# Editing a minibinder against a bacterial NTF2 family protein

The surface covered by this binder was a patch of loops, with neighbouring stretches of helix and strand, on a bacterial nuclear transport factor 2 family protein. It mixed nonpolar side chains with exposed backbone and arginines.

Target sequence: MAETGDLSNFRDTKAIADELGLWCRIVDTRSLERMPEVFAQDIHWDFGKGTADEGLDLVIARIRAHLVDQVLCGPTQHQLANTRIDIDGDQAESEAYFLAAHAGIGPYAGKTLLQWGNYLDSWRRTDDGWRIVKRVYRIDISDGPLEIVYGNDTGHLWQDGDNRKIDR

Starting minibinder, 87 residues: MLSEKDKKKLKKLLKKIGTAEDPEEFIKLFKELLRIVKKFDDEDKEEAKEFLLKAYKKMVEEGEVEPDPGLEFNLERIPDMAEHFKQ

Computed backbone of the complex, before any changes:
Amino acid sequence: MAETGDLSNFRDTKAIADELGLWCRIVDTRSLERMPEVFAQDIHWDFGKGTADEGLDLVIARIRAHLVDQVLCGPTQHQLANTRIDIDGDQAESEAYFLAAHAGIGPYAGKTLLQWGNYLDSWRRTDDGWRIVKRVYRIDISDGPLEIVYGNDTGHLWQDGDNRKIDR
Amino acid sequence: MLSEKDKKKLKKLLKKIGTAEDPEEFIKLFKELLRIVKKFDDEDKEEAKEFLLKAYKKMVEEGEVEPDPGLEFNLERIPDMAEHFKQ
Repeated sequence: MAETGDLSNFRDTKAIADELGLWCRIVDTRSLERMPEVFAQDIHWDFGKGTADEGLDLVIARIRAHLVDQVLCGPTQHQLANTRIDIDGDQAESEAYFLAAHAGIGPYAGKTLLQWGNYLDSWRRTDDGWRIVKRVYRIDISDGPLEIVYGNDTGHLWQDGDNRKIDR
Repeated sequence: MLSEKDKKKLKKLLKKIGTAEDPEEFIKLFKELLRIVKKFDDEDKEEAKEFLLKAYKKMVEEGEVEPDPGLEFNLERIPDMAEHFKQ
């Protein structure tokens, strides 16, 4: 059996994978007060097209704006696949494909917005575990009414594939 | 403790929300609901959630509104939505 170093990388990989899954459960349950369990307070979240949030409070506010304040978005489900995790001491990099399903409500009841994209994450080991310090978030494909997440600002300003590699 | 006046207002608004067909009207009505609940203390916010869910389920049962699992999902989160609502 390999030395402590190999076991540490295995444990770190599992911890990061668990954190990625926790992010999905936090956002899908709207338990946003738990965001500090996954993200650093100084998180840099890059949404593309020159848009980025500095600090966890701004990230949380943006998530609320899209998934809560629009009031057209009901249940969501974020799923991750094709995950790659590279550990380098007290730092790590990961990539995950995501699929996010968003059920509409009211006038959009019975309709779903599906979005496929990527999280490229940079991690820092802390006394309380691994935390994401940078996320590059990109949407590659959207299917369904963008209004469920973006509300009235979705008209002809959004096109499938158009803003998702850099902006959401 | 929610007053009977507040309960009547919430129920009337919920019916309009549950039958709205226009997205802009739905958003306006739901945000009005959030503004009302925001003024309640924490205990009354939780009571408002329980009242709204019970009224919604009864309205669906009686055919007054169509089943809308997404609406139910958001009603379950009304205290949090109202607390963080900015208007």

The binder's helix 2 lay against the target's Val71, Leu72 and Ile105 to Tyr108, while its helix 4 reached target Arg30, Arg64, Val68 and Cys73 to Pro75. All structures, and all judgements of whether an edit helped binding, were computed rather than measured. Edits always refer to the binder.

## Round 1: p.Phe73Trp

For p.Phe73Trp, the prediction was a probable improvement on the starting design. In helix 4, tryptophan lay against target Arg30, Gly74 and Pro75, as phenylalanine had, and binder Asn74 gained contact with target Ile105. The broader ring plausibly covered the glycine and proline more fully. This variant became the current lead.

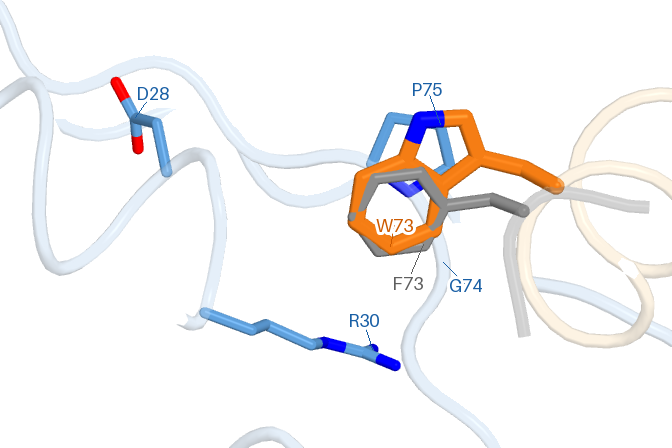
The p.Phe73Trp edit near target Arg30, Gly74 and Pro75, with the old side chain gray, the new one orange and target residues blue. Each close-up shows one of several predicted models, with close polar atoms joined by dashes; only those that persist from model to model count as bonds in the text.

## Round 2: p.Ala20Met, p.Glu21Ser, p.Phe26Val and p.Phe85Tyr

Together, p.Ala20Met, p.Glu21Ser, p.Phe26Val and p.Phe85Tyr appeared detrimental to predicted binding and were dropped. In helix 2, Val26 kept target Leu72 and Pro107 but lost the ring's contacts with Ile105 and Gly106. The other edits sat in loops with little or no target contact, making valine the likeliest cause, though it was not isolated.

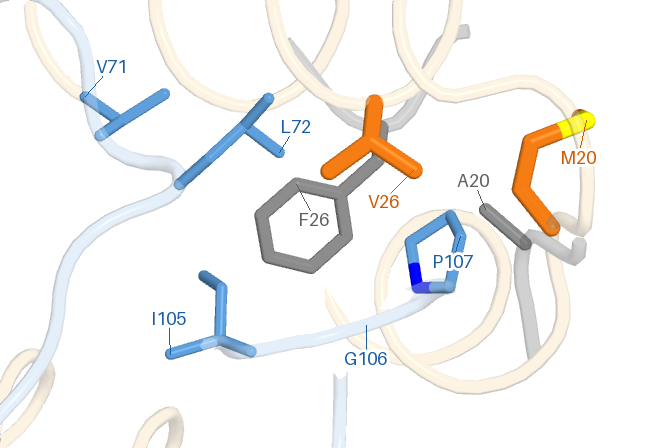
The p.Phe26Val and p.Ala20Met edits, with target Leu72 and Ile105 to Pro107.

## Round 3: p.Glu21Ser

With p.Glu21Ser alone, the binder was expected to bind about as avidly as the current lead, which stayed. Either loop residue only grazed target Pro107. Binder Asn74 lost its contact with target Ile105, apparently at little cost.

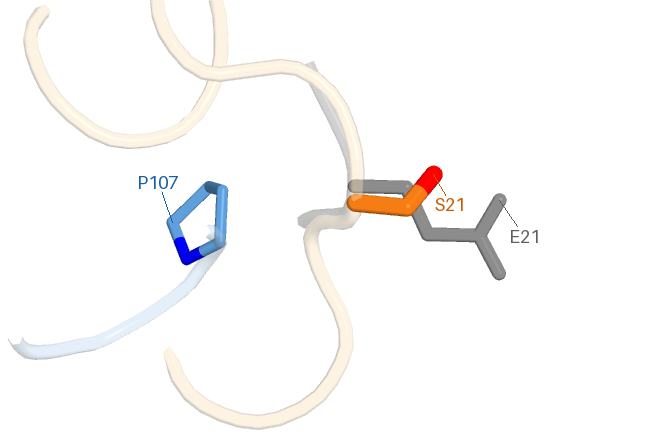
The p.Glu21Ser edit beside target Pro107.

## Round 4: p.Phe26His

Relative to the current lead, p.Phe26His made a far poorer predicted binder and was rejected. Histidine kept target Leu72, Ile105 and Pro107, lost Gly106, and both touched Val71 and hydrogen-bonded to its backbone. That bond probably could not repay the cost of burying a smaller, polar ring among nonpolar residues.

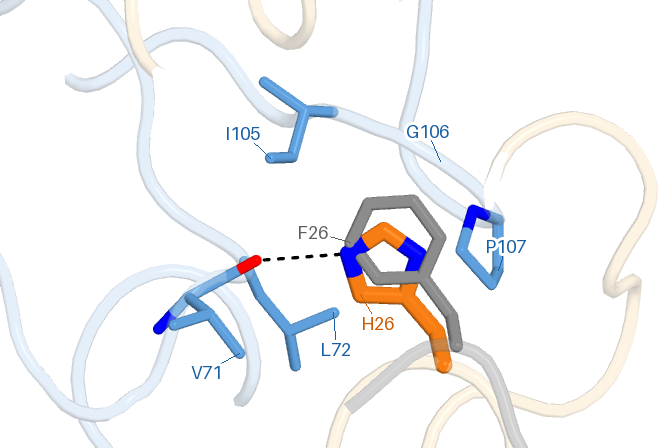
The p.Phe26His edit among target Val71, Leu72, Ile105 and Pro107.

## Round 5: p.Phe26Glu and p.Lys31Arg

The call for p.Phe26Glu with p.Lys31Arg was that predicted binding fell sharply, and both were discarded. No reliable complex emerged, so new contacts could not be read. Binder Lys31, in helix 2, had only brushed target Asp69 and Val71; a charge in Phe26's nonpolar site seemed the greater problem.

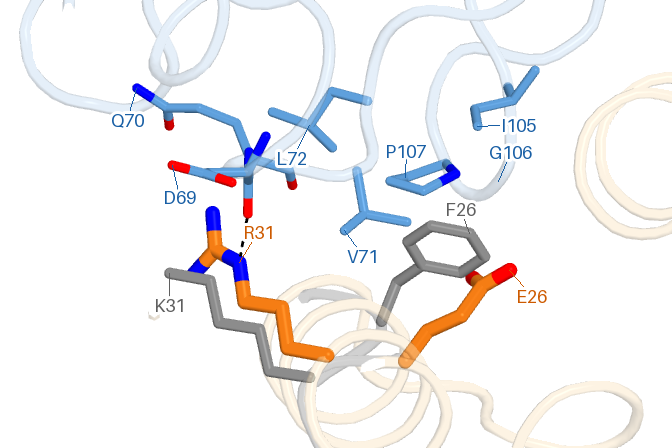
The p.Phe26Glu and p.Lys31Arg edits, with target Asp69, Val71, Leu72 and Ile105.

## Round 6: p.Trp73Phe and p.His84Glu

Pairing p.Trp73Phe with p.His84Glu gave a probable large impairment in the prediction, so neither was kept. Phe73 lost contact with target Arg30, which the like-charged binder Arg77 now approached. In helix 4, Glu84 replaced histidine's packing on target Arg64 with a salt bridge, but binder Asp80 lost its own bridge to that arginine. The new acid may simply have competed with the old one while round 1's gain was undone.

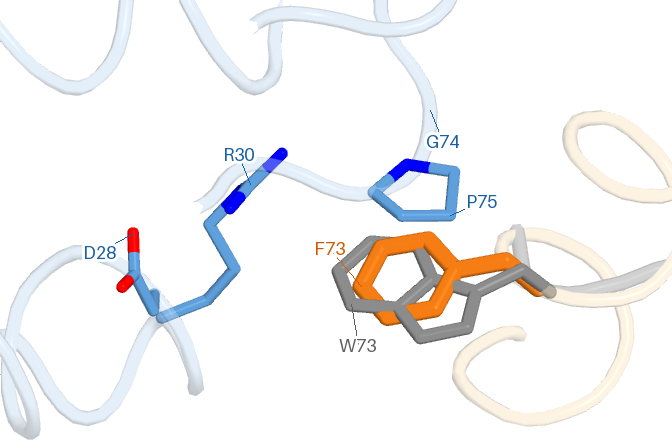
The p.Trp73Phe edit near target Arg30, Gly74 and Pro75.

## Round 7: p.Ala20Ser

The p.Ala20Ser edit appeared inconsequential for predicted binding, and the current lead stood. Both small residues scarcely reached target Pro107, so the added hydroxyl presumably had little to affect.

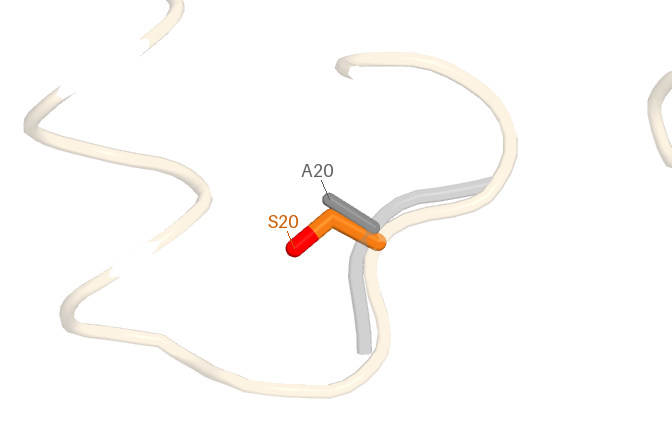
The p.Ala20Ser edit, with no target residue close enough to be drawn.

## Round 8: p.Phe26Asn and p.Phe30Tyr

The binder with p.Phe26Asn and p.Phe30Tyr was expected to bind far less avidly than the current lead and was set aside. Its placement was uncertain. Binder Phe30, in helix 2, had rested on target Val71, so both edits added polarity to nonpolar contacts. Losing the Phe26 ring may have been enough.

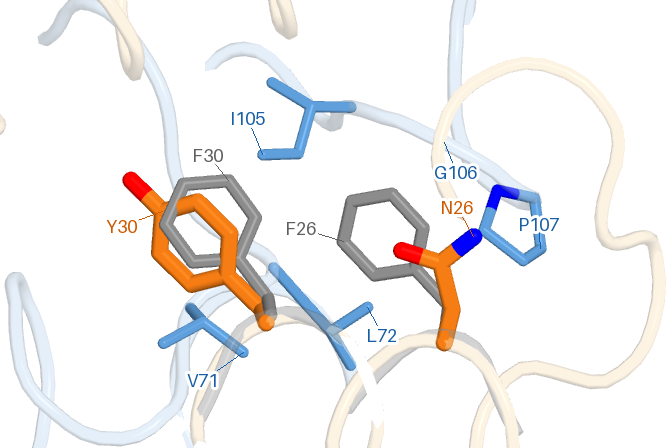
The p.Phe26Asn and p.Phe30Tyr variant laid onto the earlier design's pose, near target Val71, Leu72 and Ile105.

## Round 9: p.Met81Ile

Against the current lead, p.Met81Ile made a poorer predicted binder, so methionine stayed. Both residues met target Val68 from helix 4. Binder Asn74 lost target Ile105, but that had been tolerated in round 3, leaving the contacts uninformative. Perhaps branched isoleucine fitted less comfortably than flexible methionine.

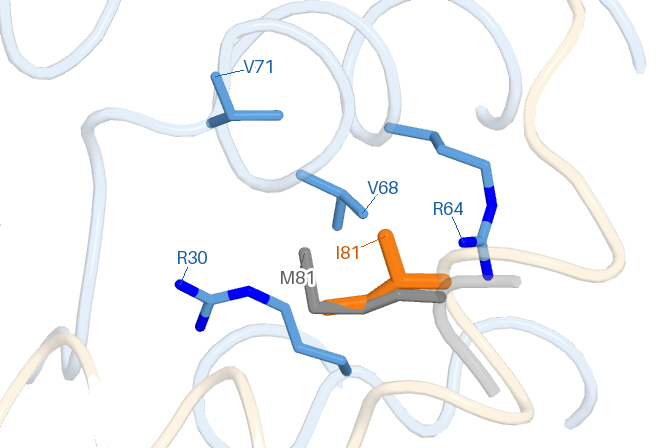
The p.Met81Ile edit near target Arg64, Val68 and Val71.

## Round 10: p.Asp68Ser

For p.Asp68Ser, computed binding was steeply down, and the edit was rejected. From a binder loop, aspartate had hydrogen-bonded to the backbone of target Gly106; serine merely grazed target Ala109. A carboxylate accepts hydrogen bonds well from backbone amides, and serine was probably too short to substitute.

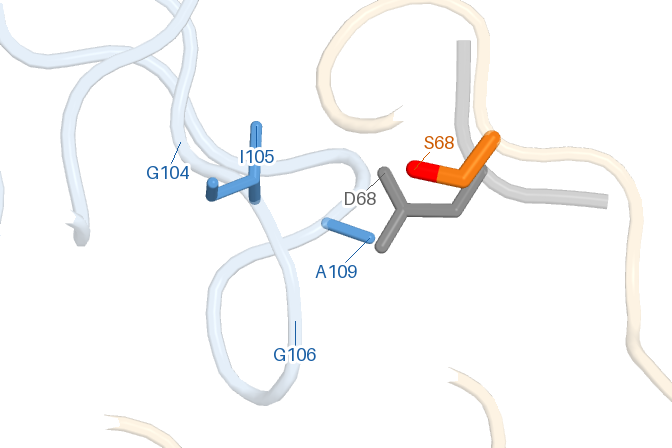
The p.Asp68Ser edit beside target Ile105, Gly106 and Ala109.

## Round 11: p.Asp22Pro and p.Met81Gln

The prediction for p.Asp22Pro with p.Met81Gln was a probable wash, and neither was adopted. Loop position 22 stayed at the fringe of target Pro107. Gln81 still lay on target Val68 and added a hydrogen bond to its backbone. Being long and flexible like methionine, it may have preserved the fit.

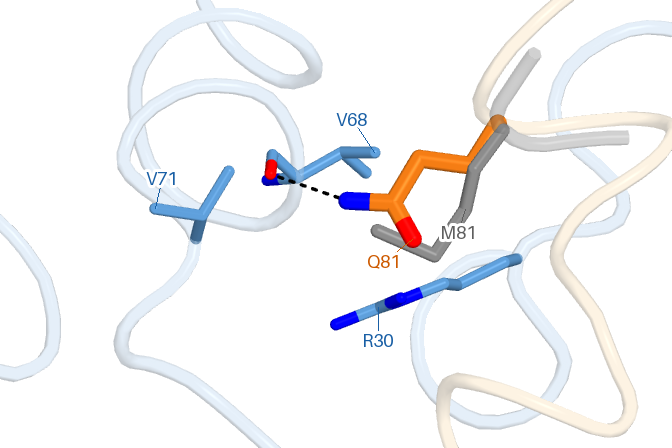
The p.Met81Gln edit near target Arg30, Val68 and Val71.

## Round 12: p.Pro23Lys and p.Asp68Val

Combined, p.Pro23Lys and p.Asp68Val appeared severely detrimental to predicted binding and were dropped. No dependable arrangement was found. Binder Pro23, in helix 2, had nestled against target Pro107 and Tyr108. Valine's side chain cannot hydrogen-bond to target Gly106, which could explain the loss whatever lysine did.

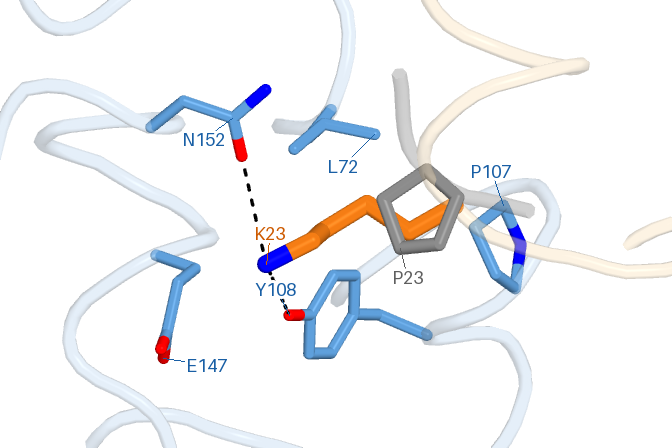
The p.Pro23Lys edit near target Leu72, Pro107 and Tyr108.

## Round 13: p.Ala20Gln, p.Pro23Val, p.Phe26Leu and p.Asp68Ala

With p.Ala20Gln, p.Pro23Val, p.Phe26Leu and p.Asp68Ala, the binder was expected to bind much less avidly than the current lead, which remained. The variant could not be placed with confidence. Binder Pro23, Phe26 and Asp68 had all engaged the target's Ile105 to Tyr108 loop, so no single edit could be blamed.

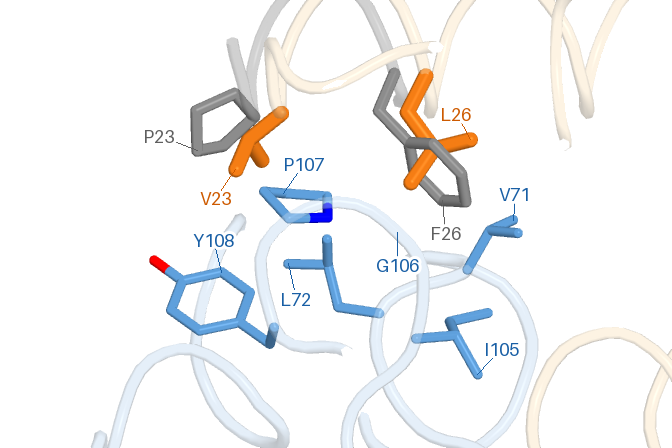
The p.Phe26Leu and p.Pro23Val edits, with target Leu72 and Ile105 to Tyr108.

## Round 14: p.Leu71Ala and p.Phe85Ala

Compared with the current lead, p.Leu71Ala with p.Phe85Ala made a much poorer predicted binder and was discarded. Position 71, in helix 4, only skimmed target Ile105 before and after, and position 85 had no steady target contact. Yet binder Phe26 traded target Ile105 for Val71, and binder Asn74's hydrogen bond moved from the backbone of target Cys73 to that of Val71. The removed bulk may have supported the binder's own fold.

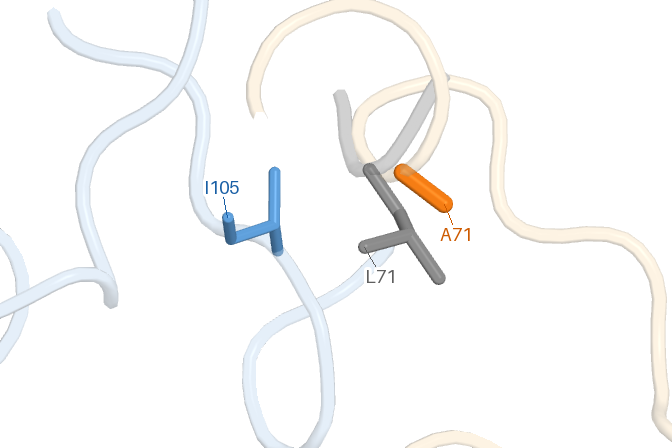
The p.Leu71Ala edit beside target Ile105.

## Round 15: p.Trp73Lys and p.Met81Leu

The call for p.Trp73Lys with p.Met81Leu was a steep drop in predicted binding, and both were rejected. No trustworthy complex was obtained. Lysine removed the ring covering target Gly74 and Pro75 and probably put positive charge near target Arg30. Leucine's effect at target Val68 could not be separated.

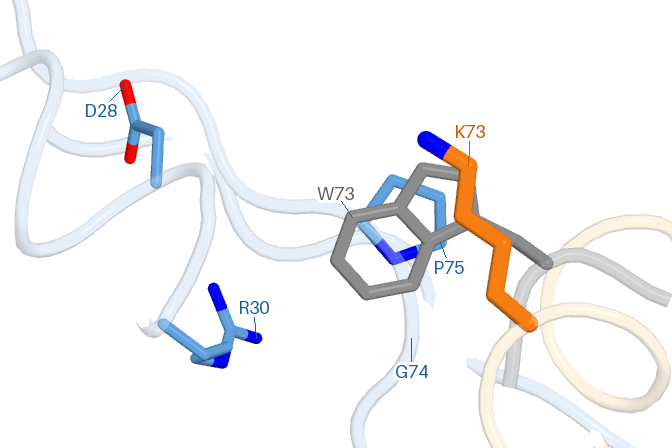
The p.Trp73Lys edit near target Asp28, Arg30, Gly74 and Pro75.

## Round 16: p.Leu71Phe and p.Asn74Lys

Together, p.Leu71Phe and p.Asn74Lys were a probable improvement in the prediction and entered the current lead. Phe71 settled onto target Ile105, which leucine had only skimmed. Asn74 had hydrogen-bonded to target Arg30 and the Cys73 backbone; Lys74 gave up Arg30 but bonded to the backbone of target Val68, Gln70 and Cys73 while lying along Val71 and Ile105. Its long stem and terminal amine plausibly suited a nonpolar approach ending in carbonyl oxygens. Either edit, or both, could have supplied the gain.

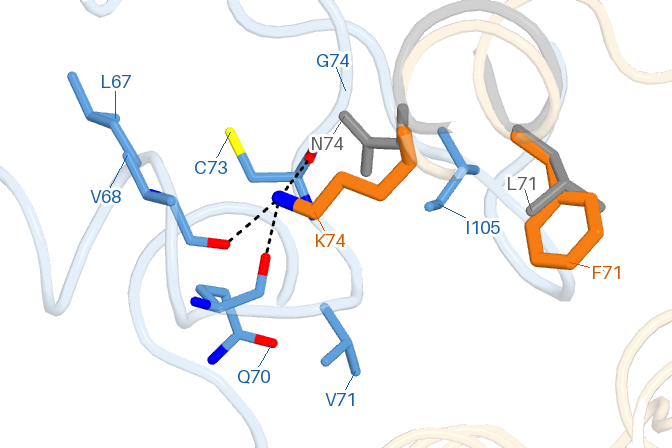
The p.Asn74Lys and p.Leu71Phe edits, with target Val68, Gln70, Cys73 and Ile105.

## Round 17: p.Ala20Ser, p.Ile27Thr, p.Glu66Pro and p.Arg77Gln

As a set, p.Ala20Ser, p.Ile27Thr, p.Glu66Pro and p.Arg77Gln appeared beneficial to predicted binding, and all were carried forward. In helix 2, Thr27 kept target Val71 but released Leu72, which binder Pro23 picked up. Binder Lys74 added a hydrogen bond to the target Leu67 backbone. Gln77, in helix 4, newly brushed target Arg30 and Val68, perhaps easing charge repulsion. Ser20 stayed peripheral, and Pro66, with no steady target contact, may have stiffened its loop. None could be credited individually.

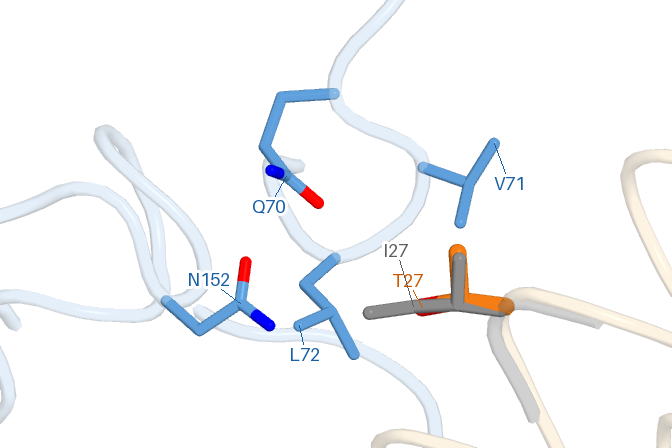
The p.Ile27Thr edit near target Val71 and Leu72.

## Round 18: p.Pro23Phe

The binder with p.Pro23Phe was expected to bind less avidly than the current lead, so proline stayed. Phenylalanine kept target Leu72, Pro107 and Tyr108 and also reached Glu147 and Asn152. The extra contacts did not explain the decline; proline's compact, rigid ring may better suit the start of helix 2.

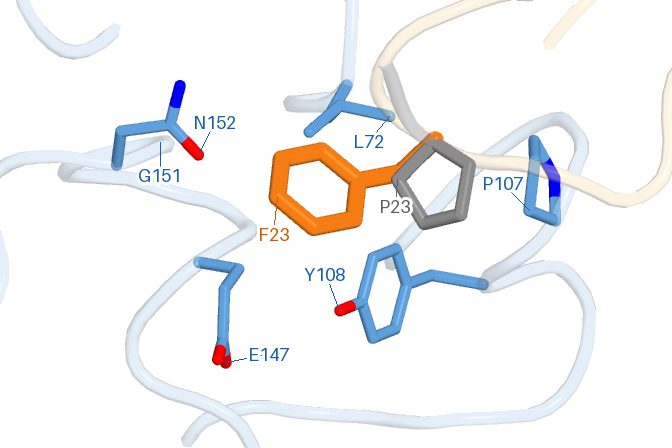
The p.Pro23Phe edit among target Leu72, Pro107, Tyr108, Glu147 and Asn152.

## What this target wants from a binder

The best design came from round 17 and retained the edits of rounds 1 and 16. It was predicted to bind far better than the start, with a confidently modelled interface.

Final sequence: MLSEKDKKKLKKLLKKIGTSEDPEEFTKLFKELLRIVKKFDDEDKEEAKEFLLKAYKKMVEEGEVPPDPGFEWKLEQIPDMAEHFKQ

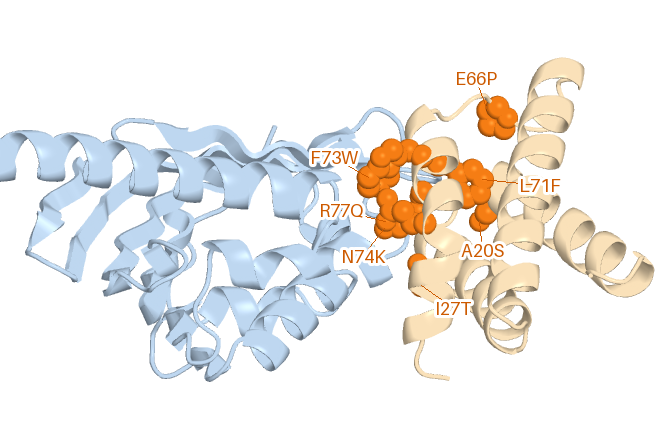
The final complex, with the target pale blue, the binder pale orange and side chains that differ from the start as orange spheres.

Around the target's Val71, Leu72 and Ile105 to Tyr108, the predictions favored a large nonpolar ring at binder position 26, compact proline at 23, and aspartate at 68 to bond with the target Gly106 backbone. Binder Thr27 and Phe30 rested on target Val71.

Along helix 4, they favored tryptophan at 73 over target Gly74 and Pro75 and, as a pair, phenylalanine at 71 against target Ile105 with lysine at 74 reaching the target backbone. A long, flexible residue at 81 suited target Val68, while binder Asp80 and His84 met target Arg64.

The predictions argued against smaller or polar residues at binder position 26, replacing Asp68, phenylalanine at 23 and isoleucine at 81. Less certainly, since these came in pairs, they disfavored lysine at 73, a second acid at 84 and alanines at 71 and 85. Binder positions 20 to 22 seemed tolerant, and extra contacts alone did not guarantee better predicted binding.